The surface this binder covers is mostly loops, along with the start of one helix. It belongs to a thiol-disulfide oxidoreductase from Bacillaceae, and the sequence here may be a single domain of that protein. The binder is a helical minibinder of 75 residues. Every structure and outcome below comes from computation, and none from measurement.

Target sequence: MKLRDPLPELTGATTWLNSDALNRQDLIGVTPTLVHFWSISCHLCKNAMPYVNELRDSYQNDVNVIAVHMPLSRQDTDLEKITKVAQAHNMTQPIYIDNELNLSNQFRTRYVPTYYLFDQNGELRHYQTDGKISIIRNRLNRILNK

Starting binder: DPEAEAETEMYAQLAIAALQAGRPEKIPNAVNKAQNIYSRSPSKKQREILEELIALFREKGEDQAADVLQSVLDQ

Folding the sequences together gives this model.
């Protein structure tokens, strides 16, 4: 993805955890969106997760936070295991399960963790591959004029 | 830790083999595994292995893979 690229349609999930399926149109208008890619076999993703969750909780309805589970192997596609690990890491945000890599391919994402921050119009404003969530907070504050 | 160092070497060799075989779609799995091992149990030898892999990725135009590995080394 390149800066200013639109937020893709969120179709093609294996299933969703913590919500019903979300539509692109429901996310765009007044609220920026953070999409974060993770895997149950990714320790860097898990180490960053408390800070993602703090961002989720401190911004509440001022940001949409959506996780995408991207398997790194066939063993990572086990829905029961994904659910248990997500619960163990306090992930209450909607989780798009991407066992067929449909959304990963649209984002051209191959690595985890990867974070994508879209503005209120659904245009990509920032992306990063490291887990320093403070960088995302700074960009989000600029988008929100805080 | 000799076991973590051996695993890092193995994944580095898998990434190199994927690059040499023209199978860049196999690089991400090896890189994701190698960064994961380093983040859990870093050592000087693993750093040297990953620095050499980064240099090769830069030379061959695999900049995203190089950036990912550089990020974990900079922590």
């Amino acid at each position: 993805m390149k800066l200013r690229d639109p937020l893709p349609e969120l179709t093609g999930a294996t299933t969703w955890l913590n919500s019903d399926a979300l539509n692109r149109q429901d996310l765009i208008g007044v609220t920026p969106t953070l999409v974060h890619f993770w895997s149950i076999s990714c320790h860097l993703c898990k180490n960053a997760m408390p800070y993602v969750n703090e961002l989720r909780d401190s911004y509440q309805n001022d940001v949409n936070v959506i996780a995408v589970h991207m398997p790194l192997s066939r063993q990572d596609t086990d829905l029961e295991k994904i659910t248990k690990v997500a619960q163990a890491h306090n992930m209450t945000q909607p989780i798009y399960i991407d066992n067929e890599l449909n959304l990963s391919n649209q984002f051209r994402t191959r690595y985890v963790p990867t974070y994508y921050l879209f503005d209120q119009n659904g245009e990509l404003r920032h992306y990063q591959t490291d887990g320093k969530i403070s960088i995302i907070r700074n960009r989000l504050n600029r988008i929100l004029n805080k | 830790d000799p076991e973590a160092e051996a695993e890092t070497e193995m994944y580095a060799q898998l990434a190199i083999a994927a690059l040499q075989a023209g199978r860049p779609e196999k690089i991400p799995n090896a890189v994701n595994k190698a960064q994961n091992i380093y983040s859990r149990s870093p050592s000087k030898k693993q750093r040297e292995i990953l620095e050499e892999l980064i240099a090769l990725f830069r030379e061959k135009g695999e900049d995203q893979a190089a950036d990912v590995l550089q990020s974990v080394l900079d922590q």

On the target, one side of the site is formed by S41, C42, H43 and L44, and the other by the loop from R108 to P113, with L72 and T129 nearby. The binder faces it with helices 2 and 4. Each variant is built on the current lead and compared with it, beginning with the starting design.

Q: A34, in the binder's helix 2, has no lasting contact with the target. What happens with A34L?

A: The mutation is predicted to be strongly advantageous, and this variant becomes the current lead. L34 does not reach the target either, but the binder's N32 changes partners. It leaves target R110, Y111 and V112, hydrogen bonds to the side chain and backbone of S41, and rests against C42. The larger leucine may alter packing inside the binder and so adjust how helix 2 meets the target.

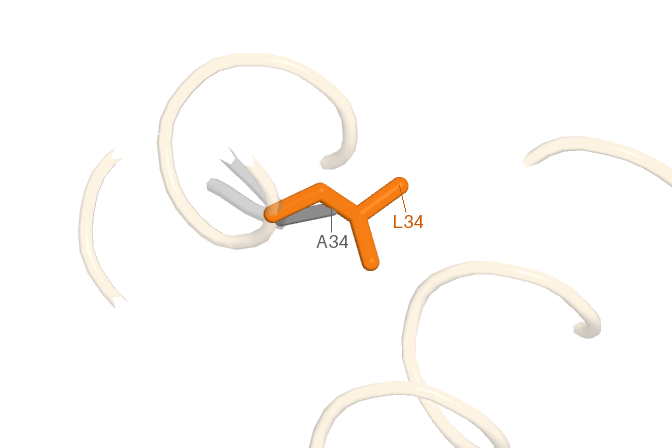
A34L, with no target residue near enough to draw; in the close-ups, old side chains are gray, new ones orange and target residues blue. Each close-up shows one of several predicted models, with close polar atoms joined by dashes; the discussion ignores those that don't recur across predictions.

Q: Binder Q64, in helix 4, hydrogen bonds to target T109 and the backbone of R108, and lies against T109 and Y111. How does Q64H fare?

A: It is computed to be highly unfavorable, and the binder can no longer be placed reliably on the target. Histidine can also form hydrogen bonds, but its rigid ring probably cannot put them where glutamine's flexible amide does.

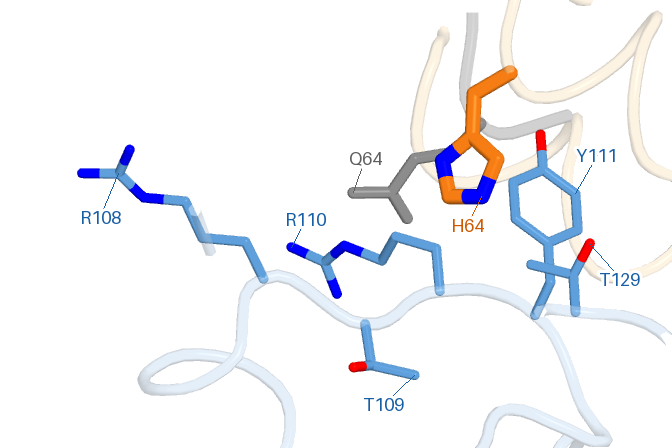
Q64H beside target R108, T109, R110, Y111 and T129.

Q: S39, in the binder's helix 2, only grazes target L44. What does S39A do?

A: This small change is predicted to be very damaging. A39 does sit against L44, but binder N32 abandons S41 and C42 and returns to R110, Y111 and V112. That reversal of the shift seen with A34L may cost more than the added hydrophobic contact is worth.

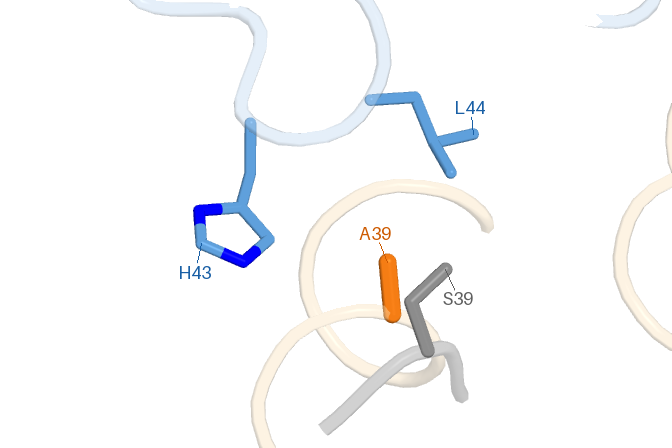
S39A with target H43 and L44.

Q: Binder Q35, in helix 2, leans on target L44, while A65, in helix 4, touches Y111. What comes of Q35E together with A65L?

A: The pair is computed to be strongly unfavorable, and no dependable binding arrangement emerges. Glutamate brings a charge next to a hydrophobic leucine, and the new leucine may be too big for the space beside Y111. Either could be responsible.

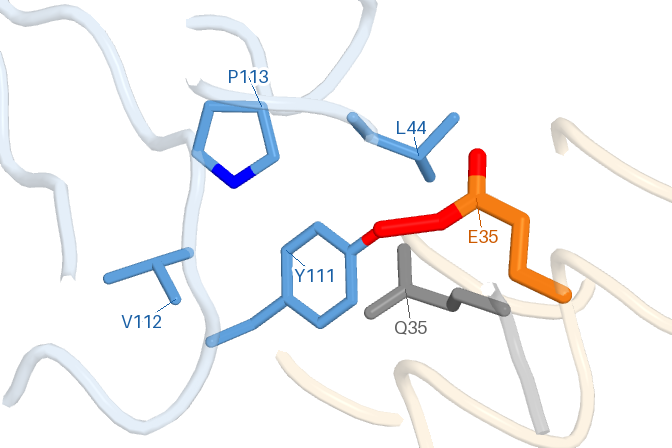
Q35E among target L44, Y111, V112 and P113.

Q: V31, in the binder's helix 2, shares target Y111 with A65. What if V31K is combined with A65S?

A: Together they are predicted to be severely damaging, leaving the binder's position uncertain. Both mutations put polar groups where nonpolar side chains meet the tyrosine, so a loss of hydrophobic packing is a plausible cause, though their separate effects are unknown.

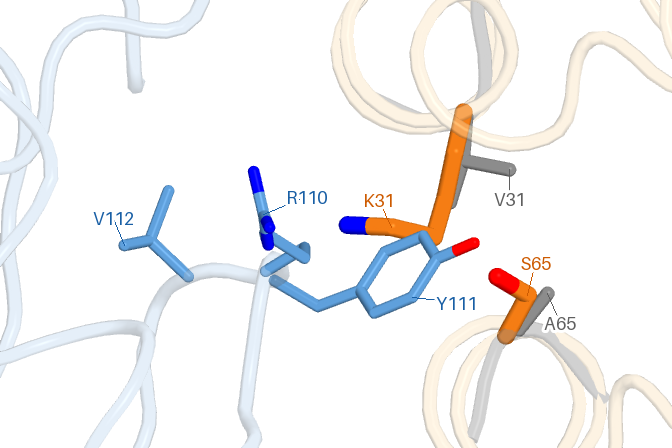
V31K and A65S, laid onto the earlier design's pose, with target R110, Y111 and V112.

Q: Binder V68, in helix 4, nestles against target Y111 and T129. What is the effect of V68Y?

A: The computed effect is very unfavorable. Y68 keeps Y111, trades T129 for V112 and hydrogen bonds to the V112 backbone, while binder Q35 and S39 gain contacts with L44. However, N32 loses S41 and C42. The large ring may disturb the fit across the site, enough to outweigh its new contacts.

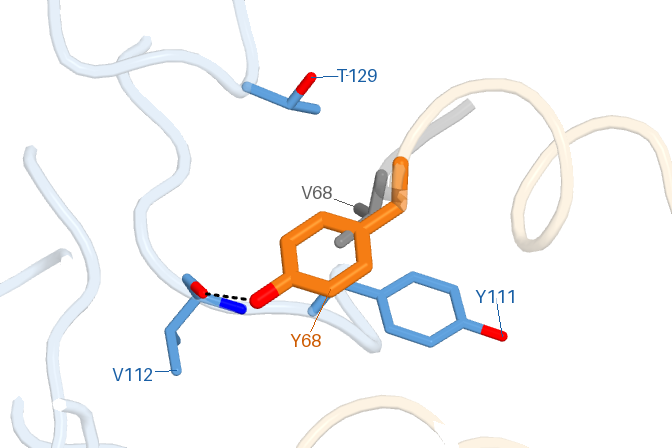
V68Y with target Y111, V112 and T129.

Q: E52 sits in the binder's helix 3 and makes no regular contact with the target. How does the charge reversal E52K turn out?

A: It is predicted to be advantageous, and the current lead now carries both A34L and E52K. K52 also stays clear of the target, so the contacts do not explain the gain. One possibility is a better balance of charge within the acid-rich binder.

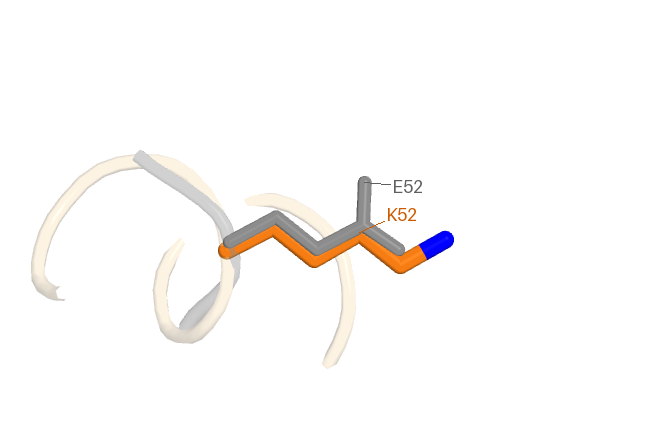
E52K, with no target residue close enough to show.

Q: Binder P28, early in helix 2, fits against target R110 and Y111. What follows from P28L?

A: The prediction is that it is highly damaging, with no trustworthy placement of the binder. Proline is compact and restricts the backbone near the start of the helix. Leucine is just as nonpolar, but likely reproduces neither that shape nor that restraint.

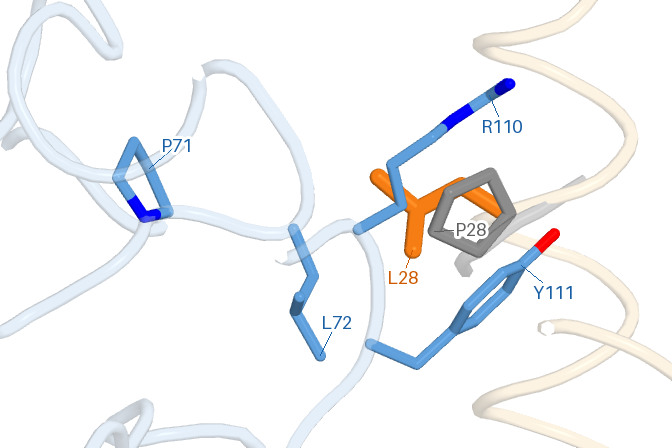
P28L near target P71, L72, R110 and Y111.

Q: D67, in the binder's helix 4, just brushes target T129. Where does D67M leave the design?

A: The mutation is predicted to be tolerated, with essentially no change, and is not carried forward. M67 makes fuller contact with T129, but extra packing at this edge of the site appears to add little.

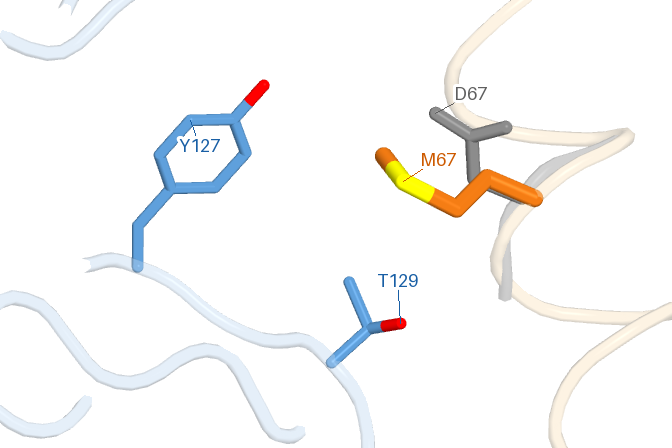
D67M next to target Y127 and T129.

Q: In the binder's helix 2, K26 has no persistent target contact and R40 only skims target H43. What about K26E with R40E?

A: This combination is computed to be favorable, and both mutations join the current lead. E26 remains out of contact, while E40 forms a hydrogen bond to H43. A carboxylate is a natural partner for a histidine NH, which makes this bond an appealing explanation. Still, neither mutation is tested alone, and the change in charge at position 26 may contribute.

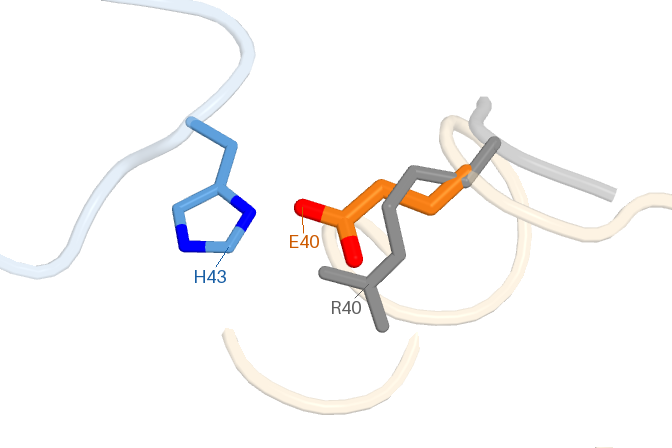
R40E with target H43.

Q: Binder P28 rests on target R110 and Y111, and E40 now hydrogen bonds to H43. How do P28N and E40Q do together?

A: They are predicted to be strongly damaging, and the modelled complex becomes unreliable. Asparagine gives up the proline ring, and glutamine removes the negative charge beside H43. Since P28L alone has a similar outcome, losing proline could be enough, so this variant says little about E40Q.

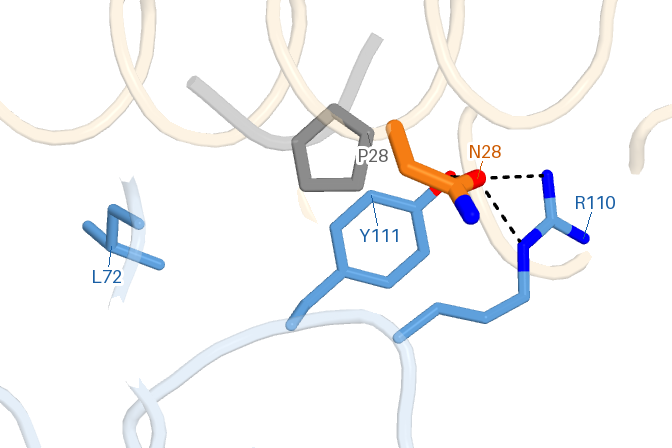
P28N with target L72, R110 and Y111.

Q: Valine is closer to proline in size than leucine is. What does P28V do at the binder's contact with target R110 and Y111?

A: P28V is computed to be markedly unfavorable. V28 retains both contacts, and binder E40 and the D74 backbone gain contacts with H43 and K132, respectively. But N32 loses its hydrogen bonds to S41, and Q64 loses its bond to the R110 backbone. Taken together, the variants at position 28 suggest that proline helps set the geometry of the wider interface.

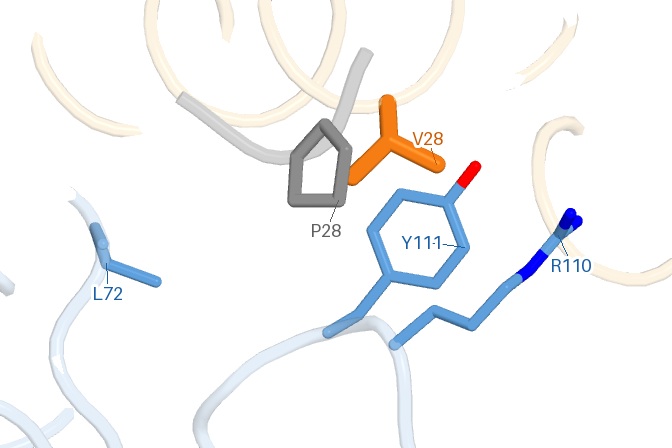
P28V alongside target L72, R110 and Y111.

Q: Binder V31 touches target Y111, and V72, in helix 4, touches L44. What is the result of V31K plus V72A?

A: A very damaging result is predicted, and the binder finds no convincing position. Lysine places a long, charged side chain by the tyrosine, while alanine offers less surface to L44. Both variants containing V31K behave this way, which casts suspicion on it without isolating it.

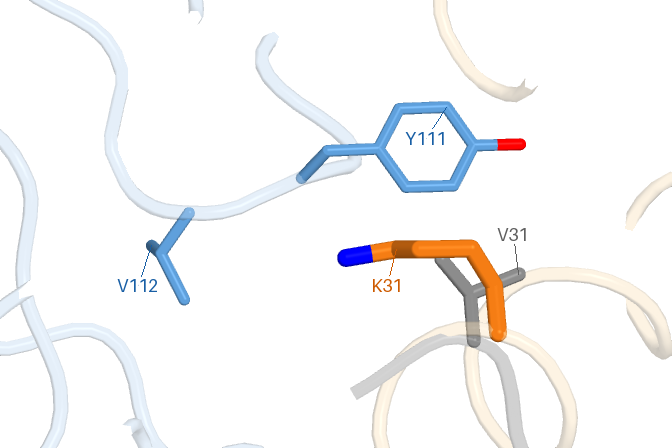
V31K beside target Y111 and V112.

Q: Binder N36, in helix 2, lies against target H43 and hydrogen bonds to the backbone of S41 and H43. What happens when N36R is paired with V31L, at the Y111 contact?

A: This variant is computed to be highly unfavorable. L31 still touches Y111 and R36 still touches H43, but the backbone hydrogen bonds from position 36 disappear. So do the bonds from binder N32 to the S41 side chain and from E40 to H43, along with V72's contact with L44. Arginine is probably too long to replace asparagine here, although the larger leucine may share the blame.

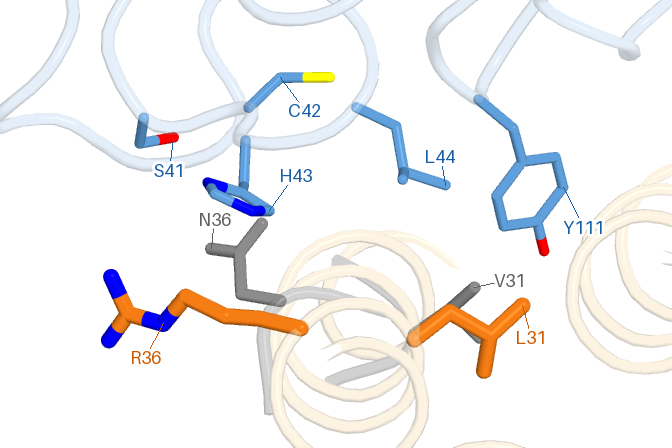
N36R and V31L with target S41, C42, H43, L44 and Y111.

Q: Aspartate has nearly the shape of asparagine. How does N36D play out, where the binder bonds to the backbone of target S41 and H43?

A: It is predicted to be severely damaging. D36 touches C42 and H43, and its backbone hydrogen bonds now go to H43 and L44. Binder N32 swings from S41 toward Y111 and V112, and Q64 loses its bond to the R108 backbone. Asparagine can both donate and accept hydrogen bonds, whereas charged aspartate only accepts, so position 36 seems to need the amide as well as the short length.

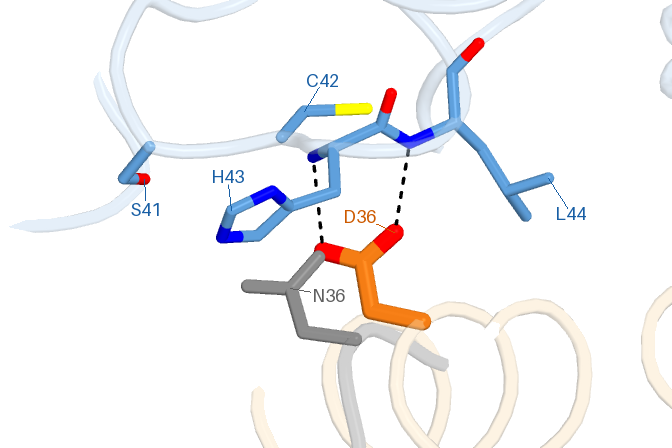
N36D with target S41, C42, H43 and L44.

Q: In the binder's helix 4, V68 meets target Y111 and T129, and V72 meets L44. What do V68L and V72F bring?

A: The pair is computed to be unfavorable, though less so than V68Y. Both new side chains keep their partners, and binder N29 gains a contact with target L72, but S71 loses its hydrogen bond to T129. The added bulk may ease helix 4 out of position, with neither mutation singled out.

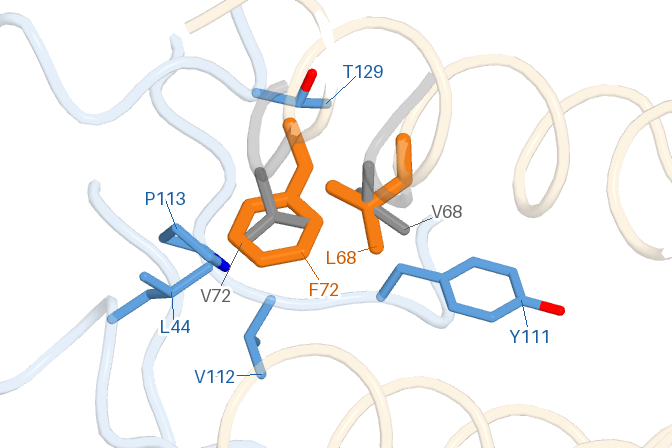
V68L and V72F among target L44, Y111, V112, P113 and T129.

Q: Binder E40 hydrogen bonds to target H43, and E62, in a loop, has only a glancing contact with Y111. How do E40D and E62A fare?

A: In combination they are predicted to be very damaging. Neither new residue holds a target contact, and the binder shifts. Its Q75 reaches L44 and N47, while N32 loses its bonds to S41 and Q64 its bond to R108. Aspartate may be too short to reach H43, but a role for E62A cannot be excluded.

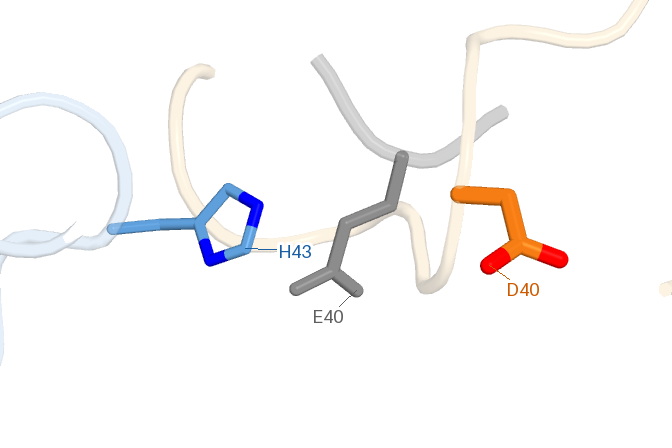
E40D near target H43.

Q: In the current lead, binder Q64 hydrogen bonds to the backbone of target R108 and R110 and touches Y111. What does Q64N do?

A: The shorter amide is computed to be strongly unfavorable. N64 keeps only the Y111 contact, and binder V68 and S71 both lose T129. New contacts from P24, Q35 and E40 do not compensate. Read alongside Q64H, this suggests that bonding to the target's loop takes glutamine's reach and flexibility.

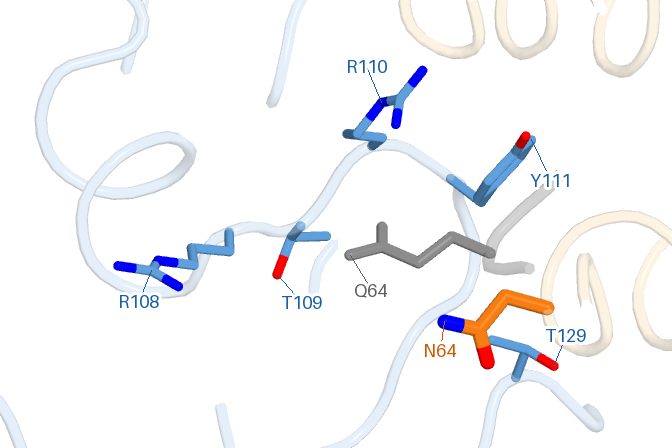
Q64N with target R108, T109, R110, Y111 and T129.

Q: Binder N32, in helix 2, hydrogen bonds to the side chain and backbone of target S41 and touches C42 and L72. What is the outcome of N32R?

A: It is predicted to be highly damaging. R32 retains only L72, and the binder moves on the target. Q64 exchanges the R108 and R110 backbone for T129, and S71 moves from T129 to D130. Arginine likely cannot fit where the short amide bonds to S41.

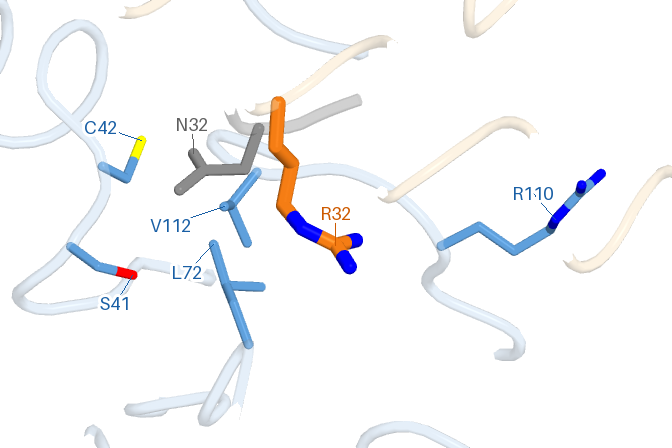
N32R among target S41, C42, L72, R110 and V112.

The best design overall carries K26E, A34L, R40E and E52K. It is predicted to be far more favorable than the starting design, and its interface is modelled with confidence. Of the mutated residues, only E40 contacts the target.

Final binder: DPEAEAETEMYAQLAIAALQAGRPEEIPNAVNKLQNIYSESPSKKQREILEKLIALFREKGEDQAADVLQSVLDQ

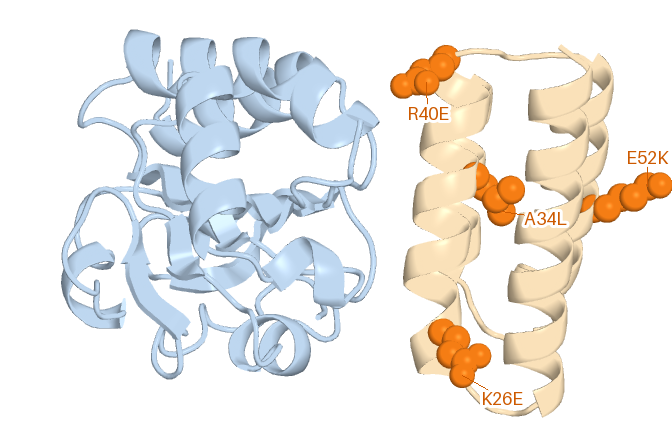
The whole final complex, with the target pale blue, the binder pale orange and the side chains that differ from the start as orange spheres.

For this target, the predictions favor amides of the right length at the polar contacts. That means asparagine at binder position 32 for target S41, asparagine at 36 for the S41 and H43 backbone, and glutamine at 64 for the R108 and R110 backbone. The link between N32 and S41 deserves particular attention, since it appears with A34L and is lost in many unfavorable variants. Glutamate at 40 appears to suit H43, though that evidence comes from paired mutations, and serine at 71 supplies a hydrogen bond to T129.

Around target Y111, the predictions favor modestly sized nonpolar side chains: I27, P28, V31, A65 and V68, with proline preferred over every replacement tried at 28. Target L44 is met by binder Q35, S39 and V72, and serine is favored over alanine at 39. Positions away from the target matter too, with leucine favored at 34 and lysine at 52. The changes to avoid, on these predictions, are extra bulk or polarity around Y111, altered length or charge in those key amides, and any new local contact that comes at the expense of the hydrogen bonds to S41 or the R108 to R110 loop.